# A minibinder against a rhodanese-like protein from a Rhodospirillaceae bacterium

The target, a rhodanese-like domain-containing protein or one domain of it: MIGPSLLFVILLSFSLSQAALSEDAGLMTPETAWQKAENGELLIIDIRTQDEWDETGIAPDAALVSLYSDWGIPNLEFVTEILAALDGDKDKPFALICAGGVRTAFAADLLRDRGFSQVFDIGEGMLGSGDGPGWLARGLPTRECSDCT

The starting binder, 92 residues long: NKFEEKLKKFEKFIEKNKKSPFAAFLYLLKSFILSINEDLGLEFLEEFEENFLDDDDDDDFSDDDERKQQSLTALFFDLVEKDKLRKAEEQQ

The two are predicted to dock like this:
């Protein structure tokens, strides 16, 4: 018969399984990010370079804050510009997107360390990654950005 | 002194990587280190040596550029933040 100790062990096993699934906290699919952005519930911030914005376009209504220049020079004002895009509110939810999810994984950790409490990472990127096919391949909307700064 | 010793190792690294697409970043770092408090600069140079100069590769920045760029960028942003805090304390 099931005793209290055995029932407790079964519940612990379920809890451990749920904890393992939470390792993906902060990742967001392009479709989810688009749905939330379309509803005004999420700001998408594209951290790619000017050349990359020009080449592919951007997500509609995305804020644009480069992590690096086209020449690989870090934007010293990156954190300040992210905060400005959030109207000075570190608790405002936002999702980062780059080309393949590598820059946004770095930037998300950087920003979390600086007190931004709701940082999401669109890990598939614009072009796809190991997480999935990406914004463009999923057929999500873009707008031209030939003069975006 | 110890700052000058570490700075020369950094300068050798810059020279070795002068054709890298990240050479401009490395020159920016040198200029910044020379412009700030020497103890902060030394702290950065020691951390740079530990993370970037312990490998015996000739083309470190040319092969794994994005990962190494990110590591160096994280160190640089930390240095910039420490310098801003020190300067803010000096204004009091």
């Amino acid at each position: 018969m099931i005793g209290p100790s055995l029932l407790f062990v079964i519940l612990l096993s379920f809890s451990l399984s749920q904890a393992a699934l939470s390792e993906d906290a902060g990742l967001m699919t392009p479709e989810t990010a688009w749905q939330k952005a379309e509803n005004g519930e999420l700001l998408i911030i594209d951290i790619r370079t000017q050349d990359e914005w020009d080449e592919t376009g951007i997500a509609p209504d995305a804020a644009l804050v480069s992590l690096y220049s086209d020449w690989g020079i870090p934007n010293l004002e990156f954190v300040t510009e992210i905060l400005a895009a959030l109207d000075g509110d570190k608790d405002k939810p936002f999702a980062l997107i780059c080309a393949g999810g590598v820059r946004t994984a770095f930037a998300a950790d950087l920003l979390r360390d600086r007190g931004f409490s709701q940082v999401f990472d669109i890990g598939e990127g614009m072009l796809g990654s190991g997480d999935g096919p990406g914004w463009l391949a999923r057929g999500l909307p873009t707008r031209e950005c030939s003069d975006c700064t | 002194n110890k700052f000058e010793e570490k700075l020369k190792k950094f300068e050798k690294f810059i020279e070795k990587n002068k054709k890298s697409p990240f050479a401009a970043f490395l020159y920016l770092l040198k200029s910044f280190i020379l412009s700030i408090n020497e103890d902060l600069g030394l702290e950065f140079l020691e951390e740079f040596e530990e993370n970037f100069l312990d490998d015996d590769d000739d083309d470190d920045f040319s092969d794994d550029d994005e990962r190494k760029q990110q590591s160096l960028t994280a160190l640089f942003f930390d240095l910039v933040e420490k310098d801003k805090l020190r300067k803010a304390e000096e204004q009091q």

The site combined a largely nonpolar loop stretch of the target, L67 to E77, with nearby helices bearing F78, T80, V102, F106, L110 and R114. The binder laid helix 4 across this surface, while helix 2 met the target's I73 and P74. All structures and effects described here were predicted, and none came from a binding measurement. Each mutant carried one or more swaps in the binder and was compared with the baseline, the best design up to that point.

1. Per the model, L28→F probably enhanced recognition of the target by a large margin. In helix 2, the leucine had only grazed the target's I73, whereas the phenylalanine packed against it. The broader ring presumably filled space that leucine left open beside this nonpolar residue. The binder's Q69 lost a hydrogen bond to the backbone of target G72, but the mutant still became the baseline.

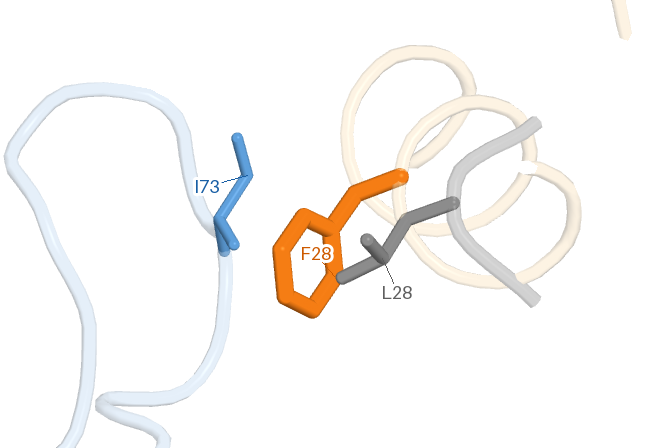
The L28→F swap beside target I73, with the old side chain in gray, the new one in orange and the target residue in blue. In every panel, a dashed line is a polar contact in that particular model; some don't hold up in repeat predictions, and the text doesn't count them.

2. In comparison to the baseline, the binder carrying E5→K showed essentially no change in predicted affinity. Neither side chain held a steady contact with the target from this helix 1 position, which probably explained why reversing the charge mattered so little. The swap was not kept.

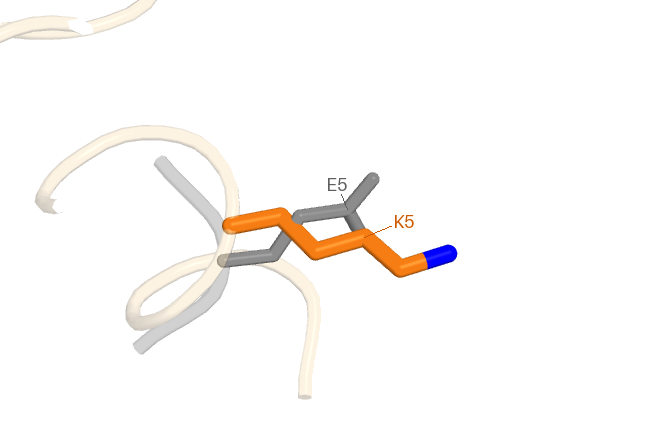
The E5→K swap, with no target residue near enough to be drawn.

3. Mutant F28→P was classed as strongly affinity-lowering in the prediction and was discarded. Proline still touched the target's I73, but the binder's A24 no longer did. Proline offers far less surface than phenylalanine and lacks the amide hydrogen that a helix uses for bonding, so it may have both thinned the packing and distorted helix 2.

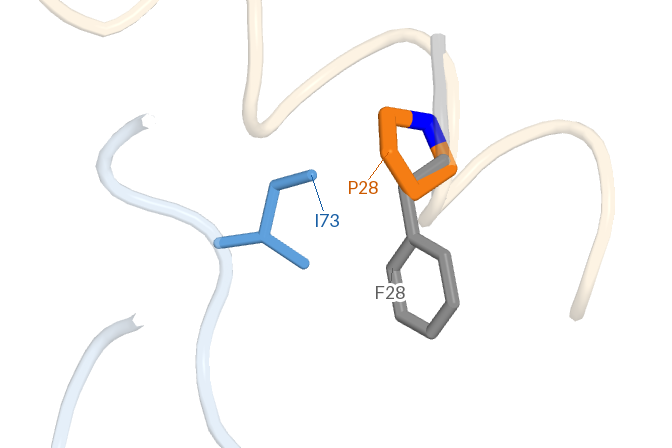
The F28→P swap beside target I73.

4. The computed verdict on F32→Y/F76→L was probably no real difference in affinity. Tyrosine in helix 2 still lay against the target's L76, and leucine in helix 4 still covered the target's P74 and L76. Elsewhere, the binder's F77 shifted from target P74 toward L76 and its E81 added packing against target R114, while its A24 and E66 lost their contacts. Both new side chains apparently supplied enough nonpolar surface, though neither was tested alone. The baseline stood.

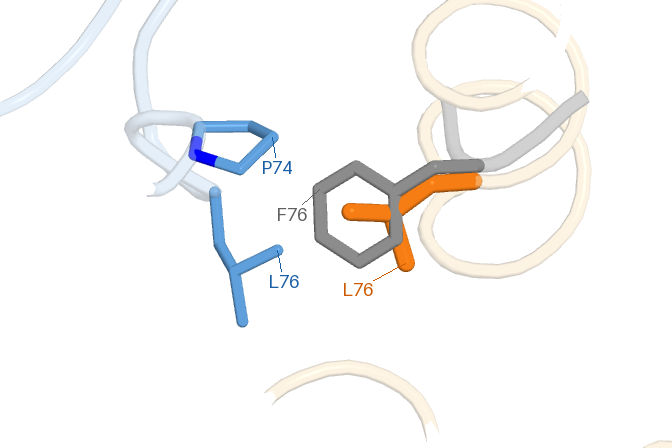
The F76→L swap beside target P74 and L76.

5. For F77→D, the predicted call was sharply reduced binding. From helix 4, the phenylalanine had nestled among the target's L67, P74, N75, F78 and L110. With aspartate, the binder could not be placed on the target with confidence. A short, charged group is costly to remove from water and would fill little of this mostly hydrophobic pocket, a likely reason for the loss. F77 stayed.

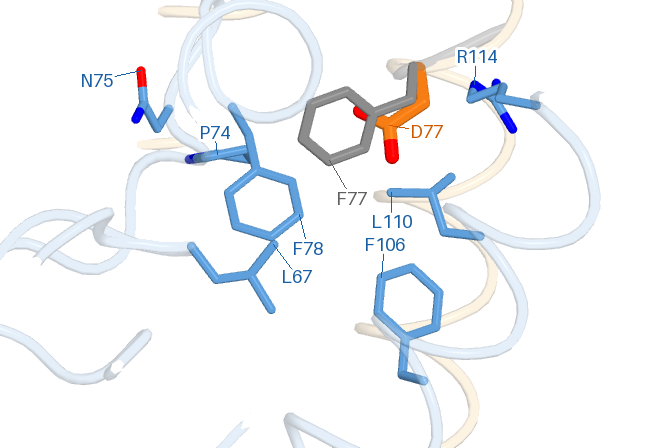
The F77→D mutant laid onto the earlier pose, among target residues including L67, P74, F78 and L110.

6. According to the model, A24→I/F28→Y probably impaired recognition. Both helix 2 positions packed against the target's I73 before and after, so the contacts did not explain the decline. Added bulk at 24 or a polar hydroxyl at 28 might have fitted poorly, but the two could not be separated. Neither was adopted.

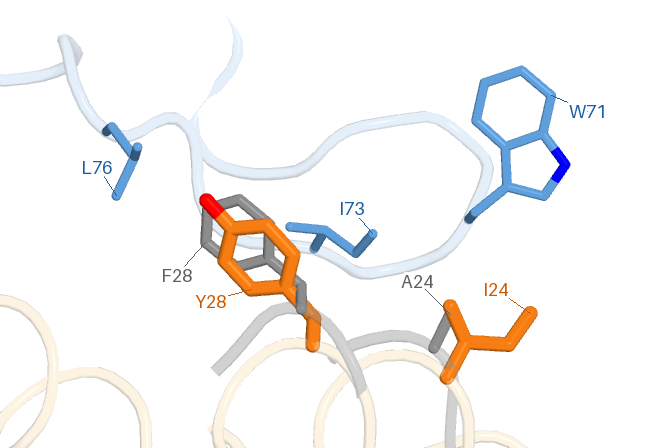
The A24→I/F28→Y swaps near target W71, I73 and L76.

7. Relative to the baseline, the binder carrying T73→L showed about the same predicted affinity. Leucine preserved this helix 4 position's packing on the target's Y68, P74 and F106 but could not make threonine's hydrogen bond to Y68. The binder's F77 moved off target P74 and N75, reaching F106 and forming a backbone hydrogen bond to R114. Extra nonpolar surface may have offset the missing bond to Y68. Threonine was retained.

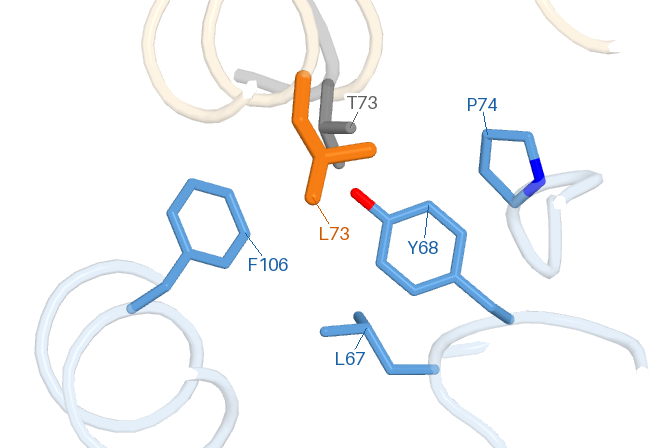
The T73→L swap among target L67, Y68, P74 and F106.

8. Mutant N51→K/Q70→N was predicted to be affinity-preserving. Position 51, in helix 3, had no lasting target contact in either form. In helix 4, the shorter asparagine stayed against the target's F106 and added a hydrogen bond to Y68. Nearby, the binder's E66 formed a salt bridge with target R103, and its Q69 bonded to target Y68 and G72. However, the binder's F32 left target L76, and its K84 released target E77 and T80. Gains and losses seemed to cancel, and the baseline was unchanged.

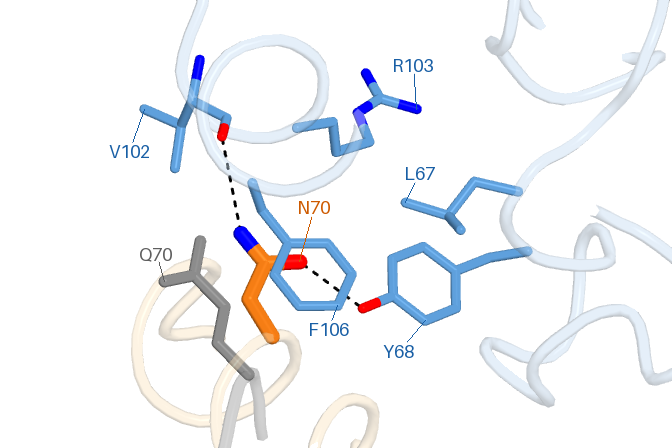
The Q70→N swap near target Y68, V102, R103 and F106.

9. The computed reading of F77→R/D78→S was a large loss in affinity, and the pair was rejected. These helix 4 swaps removed both the ring in the pocket and the aspartate that paired with the target's R114, and no reliable binding arrangement emerged. The serine's share was unknown, but together with mutant 5 the result suggested that the pocket disfavored charge of either sign.

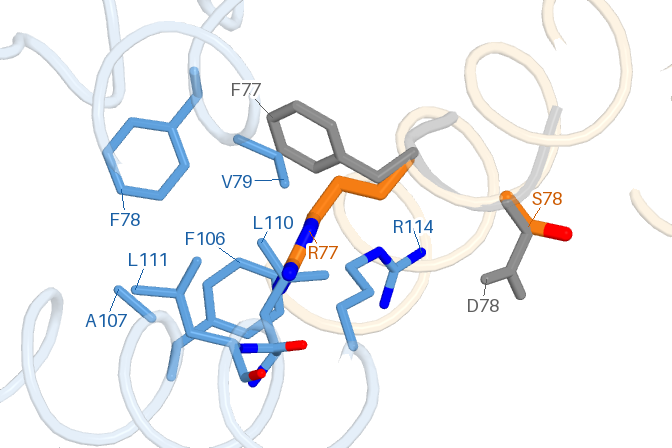
The F77→R/D78→S mutant laid onto the earlier pose, near target residues including F78, F106, L110 and R114.

10. The prediction for E81→W was reduced binding. The helix 4 glutamate had formed a salt bridge with the target's R114, which tryptophan merely brushed. The binder's Q70 gained a hydrogen bond to the backbone of target V102, while its F77 lost touch with target N75. Aromatic rings can stack against arginine, but here a carboxylate appeared to be the better partner, and E81 remained.

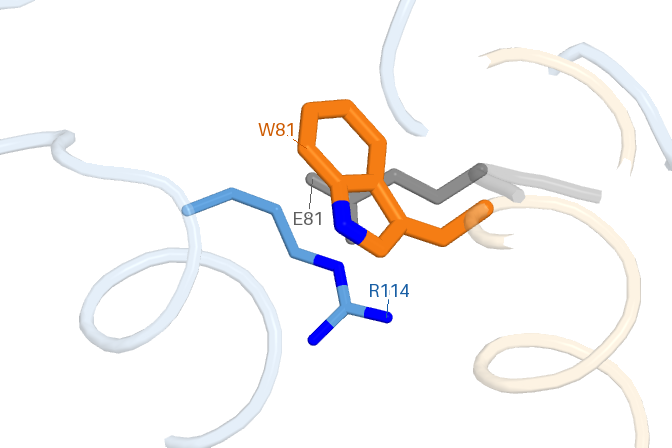
The E81→W swap beside target R114.

11. In the model, A24→M/F25→I probably impaired recognition severely. In helix 2, methionine failed to hold alanine's contact with the target's I73, although isoleucine still met the target's P74. The effects reached helix 4, where the binder's F76 left target P74 and its D78 lost the salt bridge to target R114. This suggested a shift in how the binder sat, attributable to either swap or both. Both were dropped.

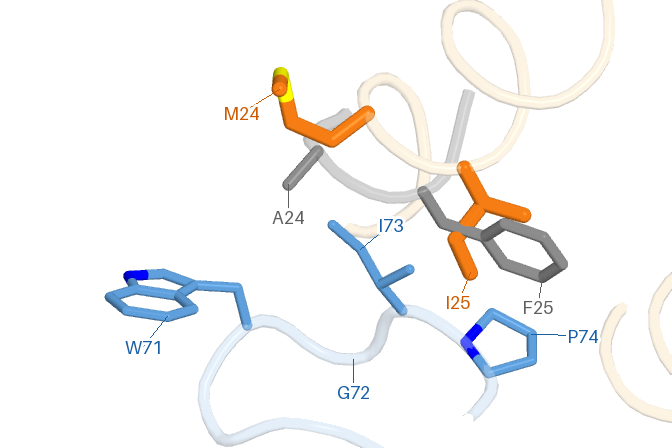
The A24→M/F25→I swaps near target W71, G72, I73 and P74.

12. Compared with the baseline, the binder carrying D63→E/Q70→N showed a gain in predicted affinity and took its place. Loop position 63 made no steady target contact before or after. Asparagine kept glutamine's packing on the target's F106 and added hydrogen bonds to Y68 and the V102 backbone. The binder's E66 and Q69 gained the same polar contacts as in mutant 8, while its F32 left target L76 and its D78 and K84 lost their salt bridges. Since Q70→N had brought no gain alongside N51→K, the credit belonged only to the pair.

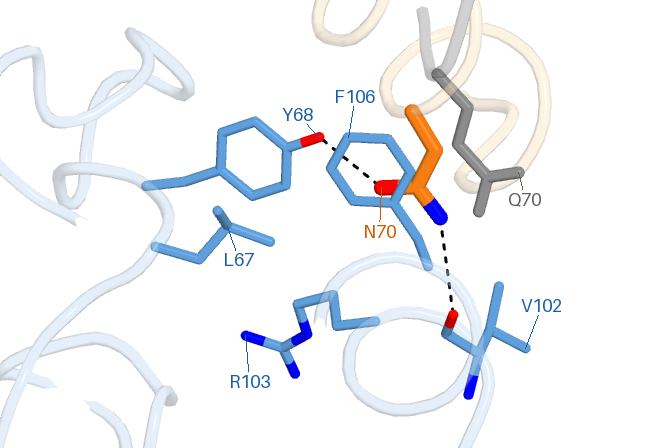
The Q70→N swap, made here with D63→E, near target Y68, V102, R103 and F106.

13. Mutant E66→I was computed to be affinity-enhancing. Isoleucine gave up this helix 4 position's salt bridge to the target's R103 but kept the packing on V102, plausibly a better match for a branched nonpolar side chain. The binder's F32, D78 and K84 regained their contacts with target L76, R114 and E77, respectively, although its F28 slipped off target L76 and its Q69 lost its hydrogen bonds. The benefit may thus have been spread across the interface. This mutant became the baseline.

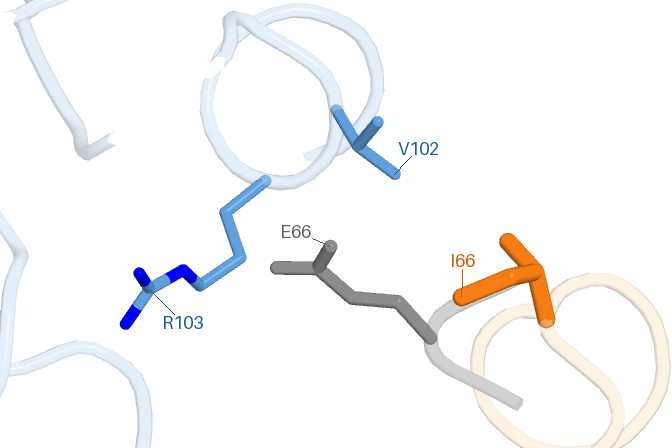
The E66→I swap beside target V102 and R103.

14. The model's verdict on K84→R was probably a large loss in affinity. From helix 4, lysine had made a salt bridge with the target's E77 and a hydrogen bond to T80. Arginine held neither despite its like charge, perhaps because its wider, flat tip fitted poorly. New contacts from the binder's I66, R67 and Q69 did not compensate. The lost bonds may not have been the whole explanation, since mutant 8 had shed them without a net penalty. Lysine was kept.

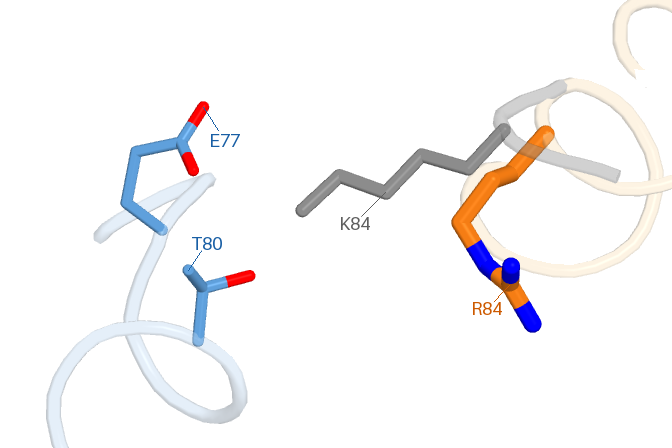
The K84→R swap near target E77 and T80.

15. For A24→P/R67→K, the predicted call was no real effect on binding. Proline packed against the target's I73 as alanine had, and helix 4 position 67 had no steady target contact with either side chain. Proline is compact and often tolerated near the start of a helix, which might explain its acceptance at 24 but not at 28. The baseline stood.

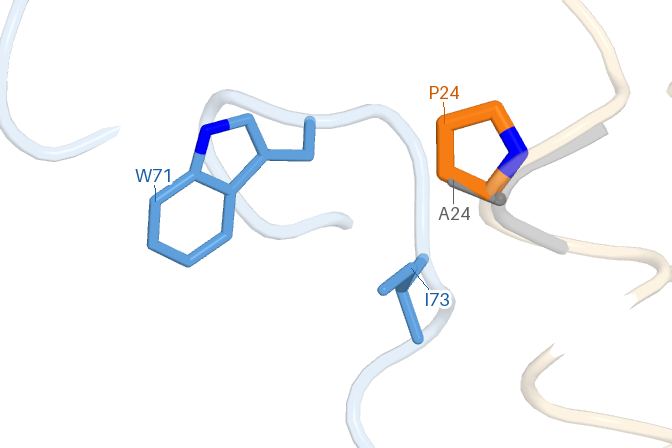
The A24→P swap near target W71 and I73.

The best design overall was mutant 13, which carried L28→F/D63→E/E66→I/Q70→N and was predicted, with a confident interface, to bind far better than the starting binder. Its N70 still packed on the target's F106, though without the hydrogen bonds seen earlier.

The final sequence: NKFEEKLKKFEKFIEKNKKSPFAAFLYFLKSFILSINEDLGLEFLEEFEENFLDDDDDDDFSEDDIRKQNSLTALFFDLVEKDKLRKAEEQQ

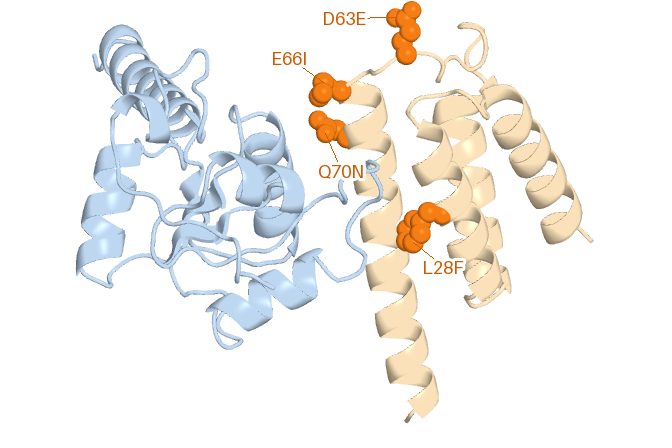
The final complex, with the target in pale blue, the binder in pale orange and the side chains that differ from the start as orange spheres.

The predictions favored a hydrophobic center with charged partners at its edge. The binder's F77 served as the anchor among target L67, P74, F78 and L110. Phenylalanine was preferred at binder position 28, against target I73, and isoleucine at 66, against target V102. The binder's F25, F32, F76 and V80 covered target P74 and L76, with some apparent latitude at 32 and 76, while position 73 accepted threonine or leucine beside target Y68 and F106. At the edge, the favored design offered D78 and E81 to target R114, and specifically lysine at 84 to target E77 and T80. The predictions argued against charge at 77, proline at 28, tryptophan at 81 and arginine at 84 and, less certainly because those swaps came in pairs, against bulky side chains at 24.